User: The site on this YHS domain-containing protein mixes aromatic rings with charged side chains, so a binder has to cover greasy surface while accommodating the charges beside it. How does an 84-residue minibinder handle that?

Target: MKLLVKLLLTIILSTSAFAQDKTKAVFTTEKGAINGFDPVAYFTESKPVIGKKDITYKWNNATWHFSSKENMTLFKAKPNKYAPQYGGWCAFGWSRGYPAKIEADAWSIVNGKLYLNYNKEVQETWSEKKEEFIIKADKNYKEKGF

Starting binder: ESTDQLLDDLMEDLGELFEKYSDIISEEQAEKIADLQVQFIHKVVKTGKFKELLEKFYEKLTKVVPEEVLEELAEIFEKFNRRA

The predicted pose of the binder on its target:
Amino acid sequence: MKLLVKLLLTIILSTSAFAQDKTKAVFTTEKGAINGFDPVAYFTESKPVIGKKDITYKWNNATWHFSSKENMTLFKAKPNKYAPQYGGWCAFGWSRGYPAKIEADAWSIVNGKLYLNYNKEVQETWSEKKEEFIIKADKNYKEKGF
Amino acid sequence: ESTDQLLDDLMEDLGELFEKYSDIISEEQAEKIADLQVQFIHKVVKTGKFKELLEKFYEKLTKVVPEEVLEELAEIFEKFNRRA
């Protein structure tokens, strides 16, 4: 009689300590996820908008802030639609396989997805080859991400 | 050997090194390391000057990482200095 020997003792070798801490799945400061900026406003207003401290939603181990209750409602219904890629960590950094902080004014929407970068200078460099950097970052984040 | 390949390989080796020492790298140190990495990569991507920028990147990292990391950090940077 064979017992099911599908208990895989997998030794999972983590490739990044920064990627394994689930409390860092979302880039967060003392002001909340993505430094307190409203993730929905990038799509609806095409600019960085500071969220209000009393209009919040907890998602993915982070507190997200919104400039209106309408935006909070949109995010609650479809968080993956509005949340920045890579947990709001730097898209340029993830093209090389590591998380780095971002600035809220260094944003881009590409094919309906929000990308944040370290600063506007990095965003300019990223934008020159954004399709290549997105492909690399998507692969790296799938393999090593939070 | 291309600049992109050198960057990818260096960041992979550094990632493995910092993972090995993750228990002794503070959150403040990790943030400084990430800032130095993005600045280095950005300058190399803009200019193509991997070898010229590598030594400055190493010097800045040595001021941030725990003392226990320094020997293996030096070994990695010597490897890439020879490759570049």
């Amino acid at each position: 009689m064979k017992l099911l020997v599908k208990l895989l003792l997998t030794i999972i070798l983590s490739t990044s300590a920064f990627a394994q801490d689930k409390t860092k799945a979302v880039f967060t400061t003392e002001k909340g996820a993505i430094n307190g900026f409203d993730p929905v406003a990038y799509f609806t207003e095409s600019k960085p908008v500071i969220g209000k401290k009393d209009i919040t939603y907890k998602w993915n181990n982070a507190t997200w802030h919104f400039s209106s209750k309408e935006n909070m409602t949109l995010f609650k219904a479809k968080p993956n639609k509005y949340a920045p890629q890579y947990g709001g960590w730097c898209a340029f950094g993830w093209s090389r396989g590591y998380p780095a902080k971002i600035e809220a004014d260094a944003w881009s929407i590409v094919n309906g997805k929000l990308y944040l970068n370290y600063n506007k200078e990095v965003q300019e460099t990223w934008s020159e080859k954004k399709e290549e950097f997105i492909i690399k970052a998507d692969k790296n984040y799938k393999e090593k991400g939070f | 050997e291309s600049t992109d390949q050198l960057l990818d390989d260096l960041m992979e080796d550094l990632g493995e090194l910092f993972e090995k020492y993750s228990d002794i790298i503070s959150e403040e140190q990790a943030e400084k390391i990430a800032d130095l990495q993005v600045q280095f990569i950005h300058k190399v991507v803009k200019t193509g000057k991997f070898k010229e920028l590598l030594e400055k990147f190493y010097e800045k990292l040595t001021k941030v990482v725990p003392e226990e990391v320094l020997e293996e950090l030096a070994e990695i940077f010597e490897k890439f200095n020879r490759r570049a």

Model: All structures and binding outcomes here are computed, not measured. On the binder's first helix, Asp4, Leu7 and Asp8 gather around target Arg96, while Glu19 rests against target Ser14 and Ala17. On its second helix, Val38, Gln39, Ile41, His42 and Val45 cover a patch that includes target Phe92, Tyr98 and Tyr118. Binder Asp35 pairs with target Lys101, and Glu27 with target Lys24.

User: With that as the current lead, is complex formation favoured by changing Asp4 to Trp, Glu19 to Tyr and Val38 to Leu?

Model: It is predicted to be strongly disfavoured. No reliable binding arrangement emerges. Trp cannot keep Asp4's salt bridge to target Arg96, and Leu may crowd the space among target Tyr98, Ala100 and Tyr118, but the effects cannot be separated.

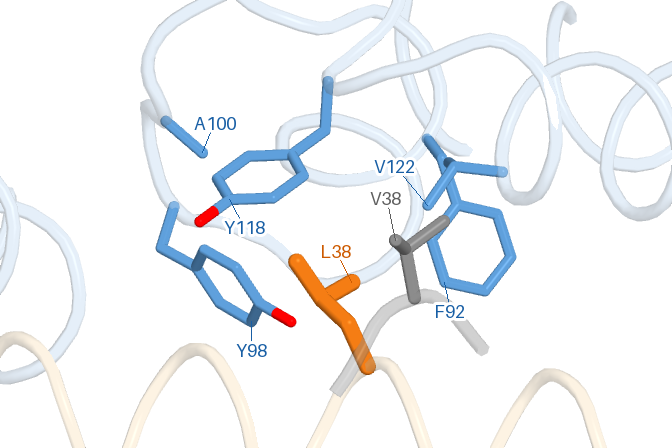
Val38 to Leu near target Phe92, Tyr98, Ala100 and Tyr118, with the old side chain gray, the new one orange and target residues blue. Here and below, any dashes link polar atoms that lie close in one sampled model; a bond that most other predictions lack is treated as absent in the text.

User: Would a variant with Glu19 to Asp, Glu27 to Arg and Asp35 to Asn be preferred?

Model: No, the current lead is predicted to bind better. The variant's placement is uncertain. It gives up the acids facing target Lys24 and Lys101, so poorer charge matching is a plausible cause.

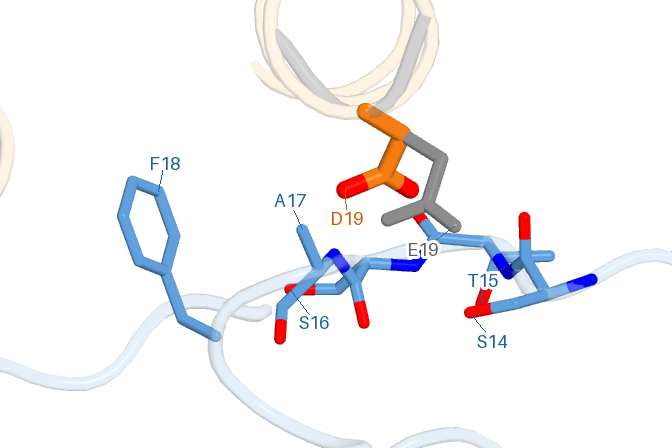
Glu19 to Asp, overlaid on the earlier pose beside target Ser14, Ala17 and Phe18.

User: What would you expect from His42 to Tyr?

Model: Expect much weaker binding. Binder His42 nestles against target Phe92 and Val122, hydrogen bonding to target Thr125 and the Glu121 backbone. Tyr yields no dependable pose, perhaps because its larger ring cannot reproduce that geometry.

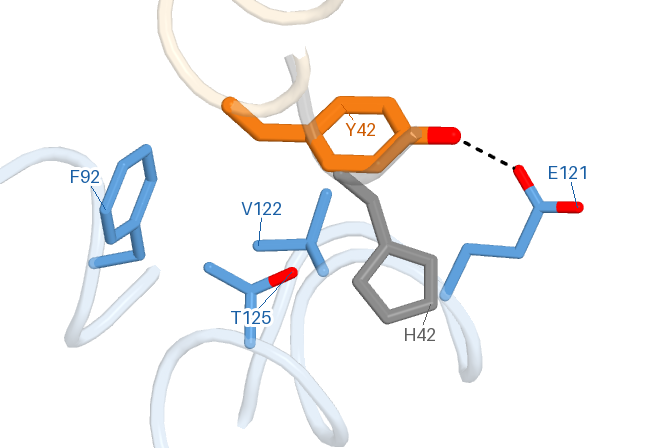
His42 to Tyr among target Phe92, Glu121, Val122 and Thr125.

User: Does Asp8 to Ala favour or disfavour the complex?

Model: The prediction is that it disfavours it. The salt bridge to target Arg96 disappears, Ala finds no lasting partner, and the binder sits differently. The acid probably helps position the first helix.

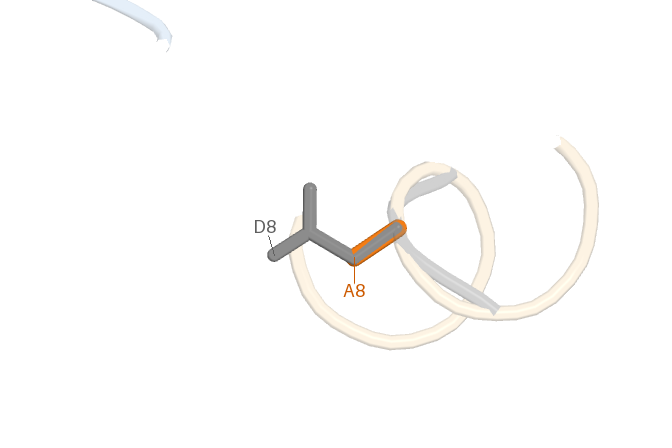
Asp8 to Ala, with the old binder overlaid on the new pose and no target residue near enough to draw.

User: Would Asp4 to Tyr engage the target better than the current lead?

Model: No, its modelled binding is far worse, with no settled placement. Binder Asp4 lies near the like charge of target Glu132, but its attraction to target Arg96 seems to outweigh that. The ring's bulk may also hurt.

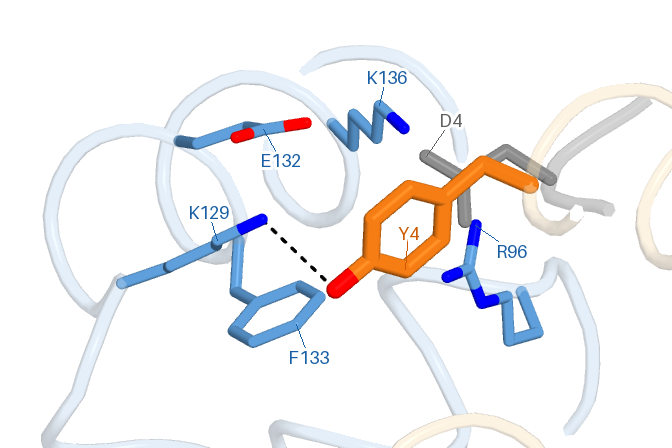
Asp4 to Tyr near target Arg96, Glu132 and Lys136.

User: What should I expect from Glu27 to Asp?

Model: Expect stronger binding, probably, and this variant becomes the current lead. The shorter acid keeps the salt bridge to target Lys24, while the binder shifts and brings its Ala34 against target Ala100. A shorter tether may let the helix seat better.

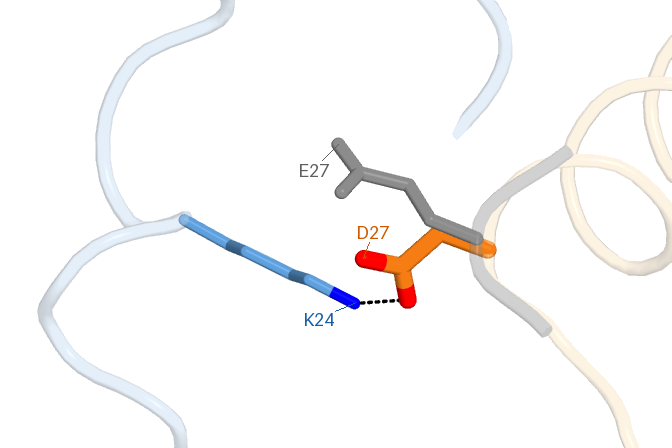
Glu27 to Asp beside target Lys24.

User: Is the complex favoured by Asp8 to Glu, Glu19 to Asn and Gln39 to Gly?

Model: It is computed to be heavily disfavoured, and the pose is unresolved. In the current lead, Asp8 bridges target Arg96 and Lys136, Glu19 lies against target Phe18, and Gln39 grazes target Tyr118. A longer acid could fit poorly and Gly could loosen the helix, though neither is tested alone.

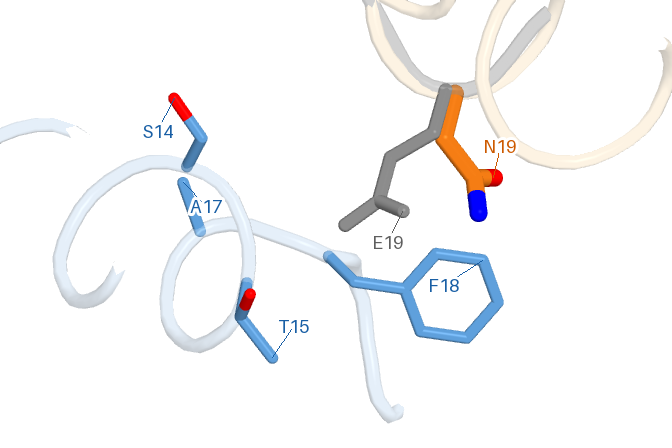
Glu19 to Asn, overlaid on the earlier pose near target Ala17 and Phe18.

User: Would Glu31 to Leu, His42 to Asp and Lys46 to Met be preferred?

Model: No, the current lead is predicted to bind far better. The variant has no trustworthy pose. Binder Glu31 and Lys46 only brush target Lys101 and Thr125 respectively, which makes the closely engaged His42 the likeliest loss, though unproven here.

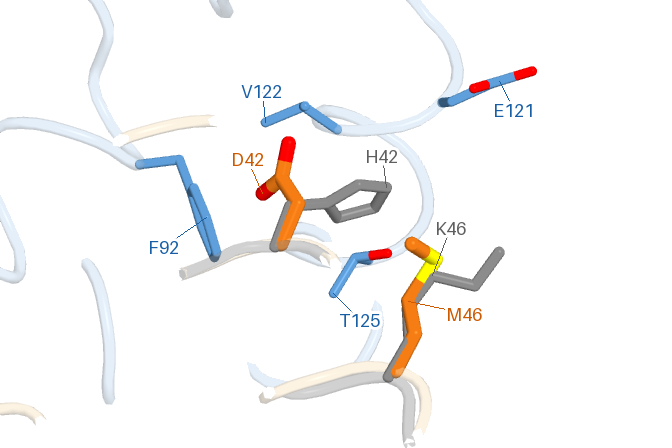
His42 to Asp and Lys46 to Met, overlaid on the earlier pose by target Phe92, Glu121 and Thr125.

User: What would Asp4 to Thr, Asp8 to Ala and Glu19 to Asp do?

Model: Expect far weaker binding, likely. No clear docking emerges. The first helix loses the acids that meet target Arg96 and Lys136, a cost consistent with the earlier single changes at positions 4 and 8.

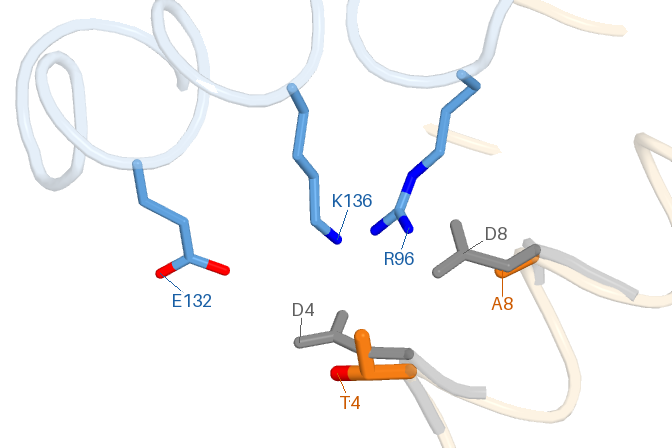
Asp4 to Thr and Asp8 to Ala, overlaid on the earlier pose near target Arg96, Glu132 and Lys136.

User: Is complex formation favoured or disfavoured by Glu16 to Lys?

Model: Neither; predicted binding is about the same. Neither side chain keeps in contact with the target, which may be why reversing the charge is tolerated. The current lead retains Glu16.

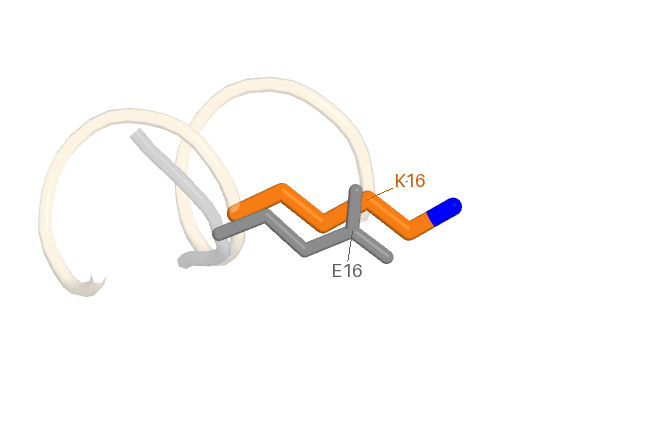
Glu16 to Lys, with no target residue close enough to draw.

User: Would Glu19 to Arg, Glu31 to Asp and Asp35 to Ser beat the current lead?

Model: No, the variant is modelled to bind less well. Arg19 still meets target Phe18, but Asp31 loses touch with the target, and Ser35 keeps target Tyr118 while forfeiting the Lys101 salt bridge. Binder Gln39 settles against target Tyr118, yet Val38 parts from target Phe92 and Tyr98. The losses apparently outweigh that gain.

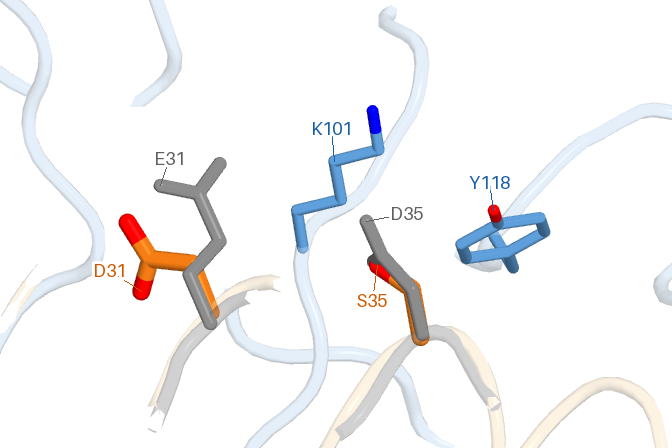
Asp35 to Ser and Glu31 to Asp beside target Lys101 and Tyr118.

User: What would you expect from Val45 to Lys?

Model: Expect a large drop in binding. Binder Val45 sits against target Phe92 and Thr125, whereas the Lys variant cannot be placed reliably. A long cation probably suits this partly greasy spot poorly, especially with target Arg96 and Lys136 nearby.

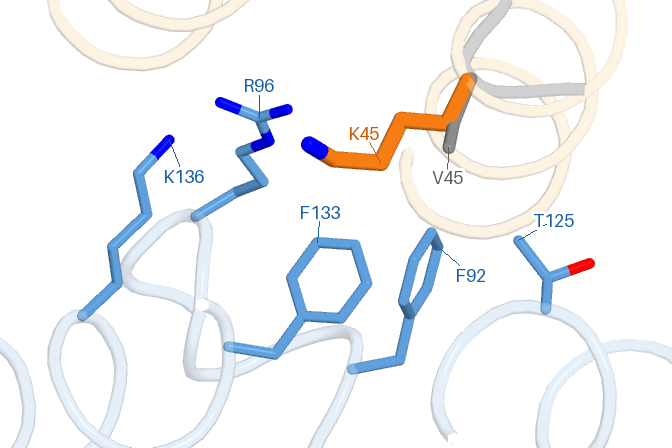
Val45 to Lys, overlaid on the earlier pose near target Phe92, Arg96, Thr125 and Lys136.

User: Does His42 to Asp, by itself, favour the complex?

Model: It strongly disfavours it in the prediction. Asp still touches target Val122 and hydrogen bonds to Thr125, but loses target Phe92 and the Glu121 backbone bond. Since Tyr also fares badly, the site seems to need histidine's particular combination of ring size and hydrogen bonding.

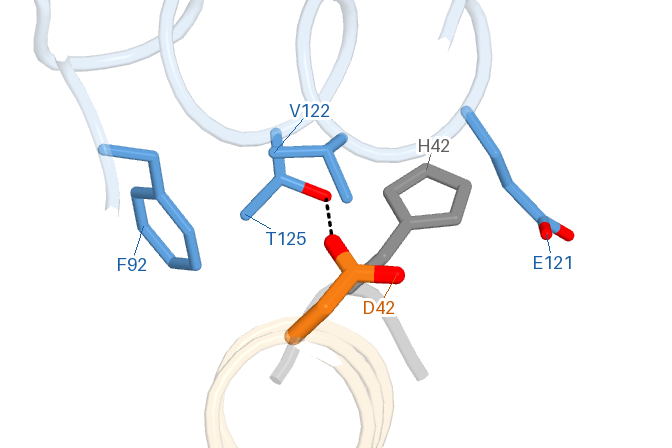
His42 to Asp among target Phe92, Glu121, Val122 and Thr125.

User: Would the Leu7 to Glu variant be preferred?

Model: No, its computed binding is far weaker. Binder Leu7 lies against target Arg96, and an acid there leaves the pose undetermined. Arginine offers a hydrocarbon stem as well as a charge, so this position may need to supply nonpolar cover.

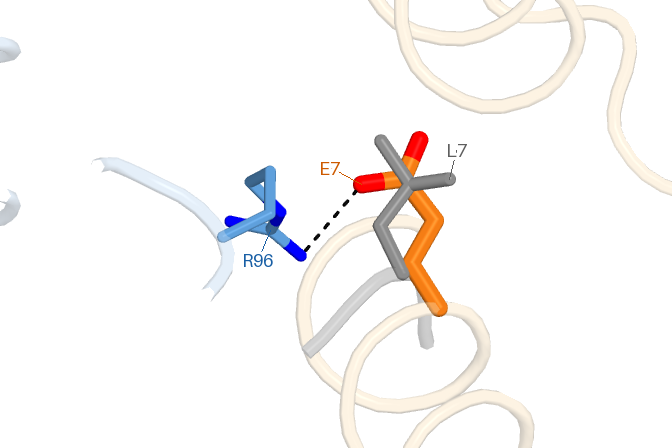
Leu7 to Glu beside target Arg96.

User: What about Glu19 to Val, Gln39 to Leu and His42 to Tyr?

Model: Expect much weaker binding, without a well-defined pose. Greasier residues at the positions facing target Phe18 and Tyr118 fail to rescue Tyr42, which is already damaging alone. Their own effects remain unknown.

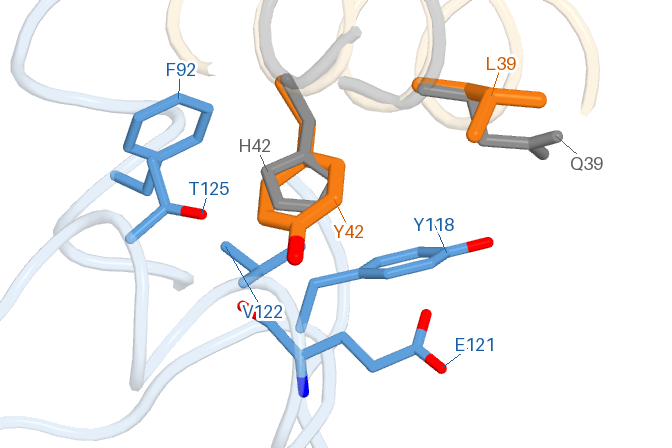
His42 to Tyr and Gln39 to Leu, overlaid on the earlier pose by target Phe92, Tyr118 and Thr125.

User: Is the complex favoured by Glu31 to Arg?

Model: It is predicted to be disfavoured. The light contact with target Lys101 vanishes and the binder shifts, separating Asp27 from target Lys24 and Ala34 from target Ala100. Repulsion between the new Arg and target Lys101 could drive that movement.

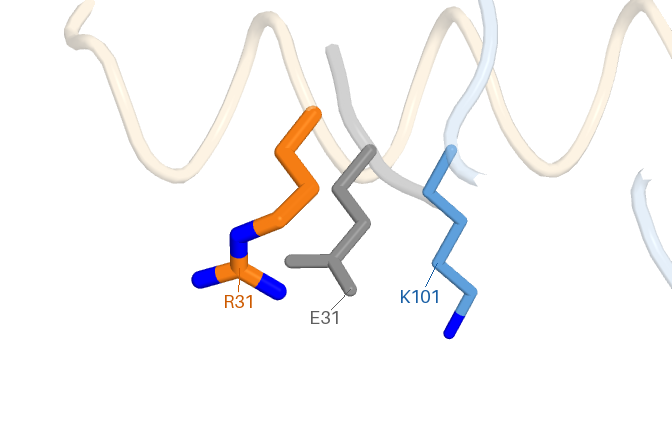
Glu31 to Arg beside target Lys101.

User: Would Asp8 to Ser, Met11 to Gln and Glu31 to Asp be preferred?

Model: No, the current lead is expected to bind better. Ser8 and Gln11 hydrogen bond to target Arg96, which Met11 only skims, but Asp8's salt bridges are gone. Asp31 makes no stable contact, and the shifted binder loses its hold on target Lys24 and Ala34's contact with target Ala100. The neutral hydrogen bonds seem insufficient compensation.

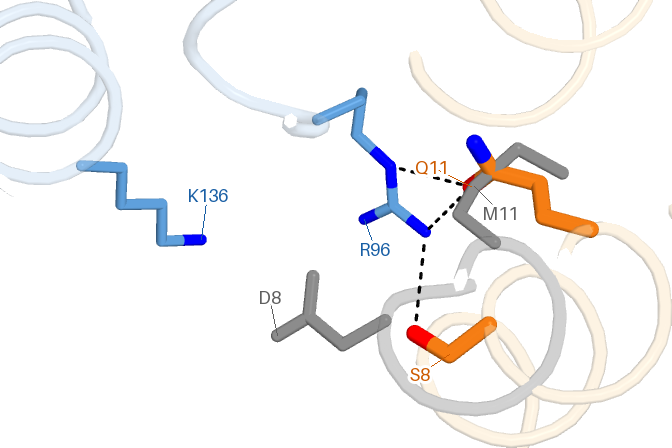
Met11 to Gln and Asp8 to Ser near target Arg96 and Lys136.

User: What would you expect from Thr3 to Ile, Gln5 to Glu and Ile41 to Asp?

Model: Expect much stronger binding, and all three changes pass into the current lead. Like Ile, Asp41 lies against target Phe92, Arg96 and Tyr98, but it adds a salt bridge to that arginine and a hydrogen bond to that tyrosine. Binder Asp4 is no longer close to target Glu132, while Val38 loses a backbone hydrogen bond to target Tyr98. Positions 3 and 5 stay off the interface, so Asp41 is the likely contributor, though it is not isolated.

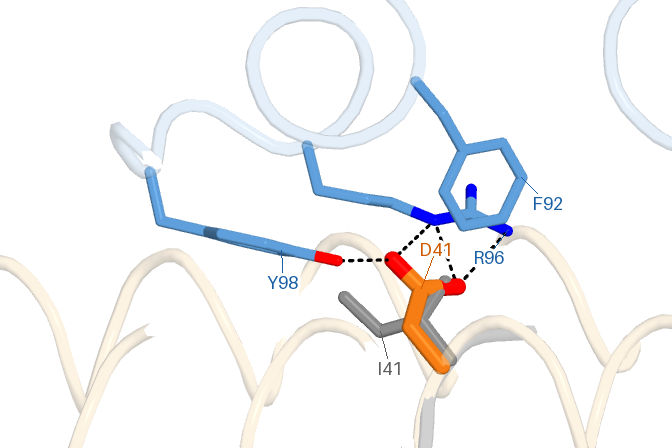
Ile41 to Asp among target Phe92, Arg96 and Tyr98.

User: Does Asp41 to Gln favour or disfavour the complex?

Model: It is predicted to disfavour it greatly, so Asp41 stays. Gln still touches target Phe92 and Arg96, but trades the salt bridge for a hydrogen bond and loses target Tyr98. The binder shifts, costing His42 its bond to the target's Glu121 backbone and its packing against Thr125. This suggests that the short, charged side chain matters beyond polarity alone.

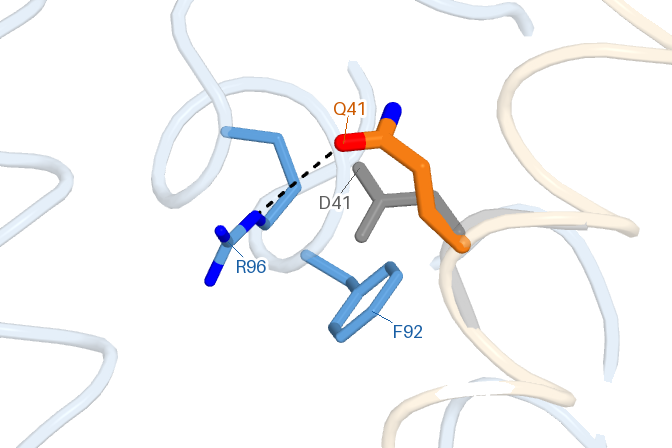
Asp41 to Gln near target Phe92 and Arg96, with the old binder overlaid on the new pose.

User: Which design comes out best overall?

Model: The one carrying Thr3 to Ile, Gln5 to Glu, Glu27 to Asp and Ile41 to Asp. It is predicted to bind far better than the start, with a confidently modelled interface.

Final binder: ESIDELLDDLMEDLGELFEKYSDIISDEQAEKIADLQVQFDHKVVKTGKFKELLEKFYEKLTKVVPEEVLEELAEIFEKFNRRA

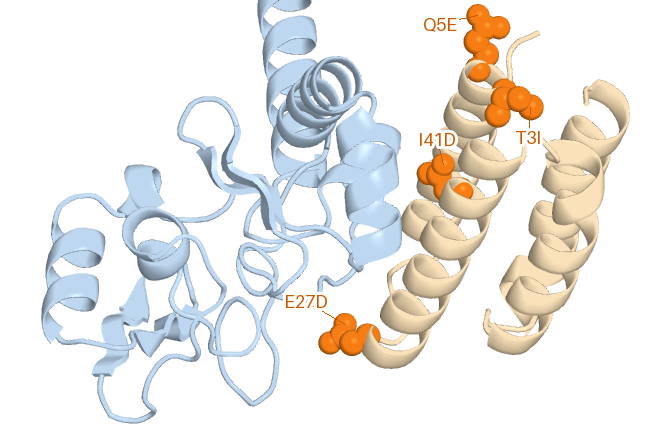
The whole final complex, with the target pale blue, the binder pale orange and side chains that differ from the start as orange spheres.

User: So what does this target want from a binder?

Model: The predictions favour short acids facing its positive charges: Asp4, Asp8 and Asp41 around target Arg96, Asp27 at target Lys24 and, less directly tested, Asp35 at target Lys101. They favour His42 for fitting against target Phe92 while hydrogen bonding to Glu121's backbone and Thr125. They also favour nonpolar cover from Leu7 on target Arg96 and from Val45 on the aromatic patch, where Val38 sits too, though it is never varied alone.

They argue against neutralising those acids, replacing His42 with Tyr or Asp, and putting positive charge at binder positions 31 or 45. Nor is an acid welcome everywhere near target Arg96: it is favoured at binder position 41, where it also reaches target Tyr98, and strongly disfavoured at position 7.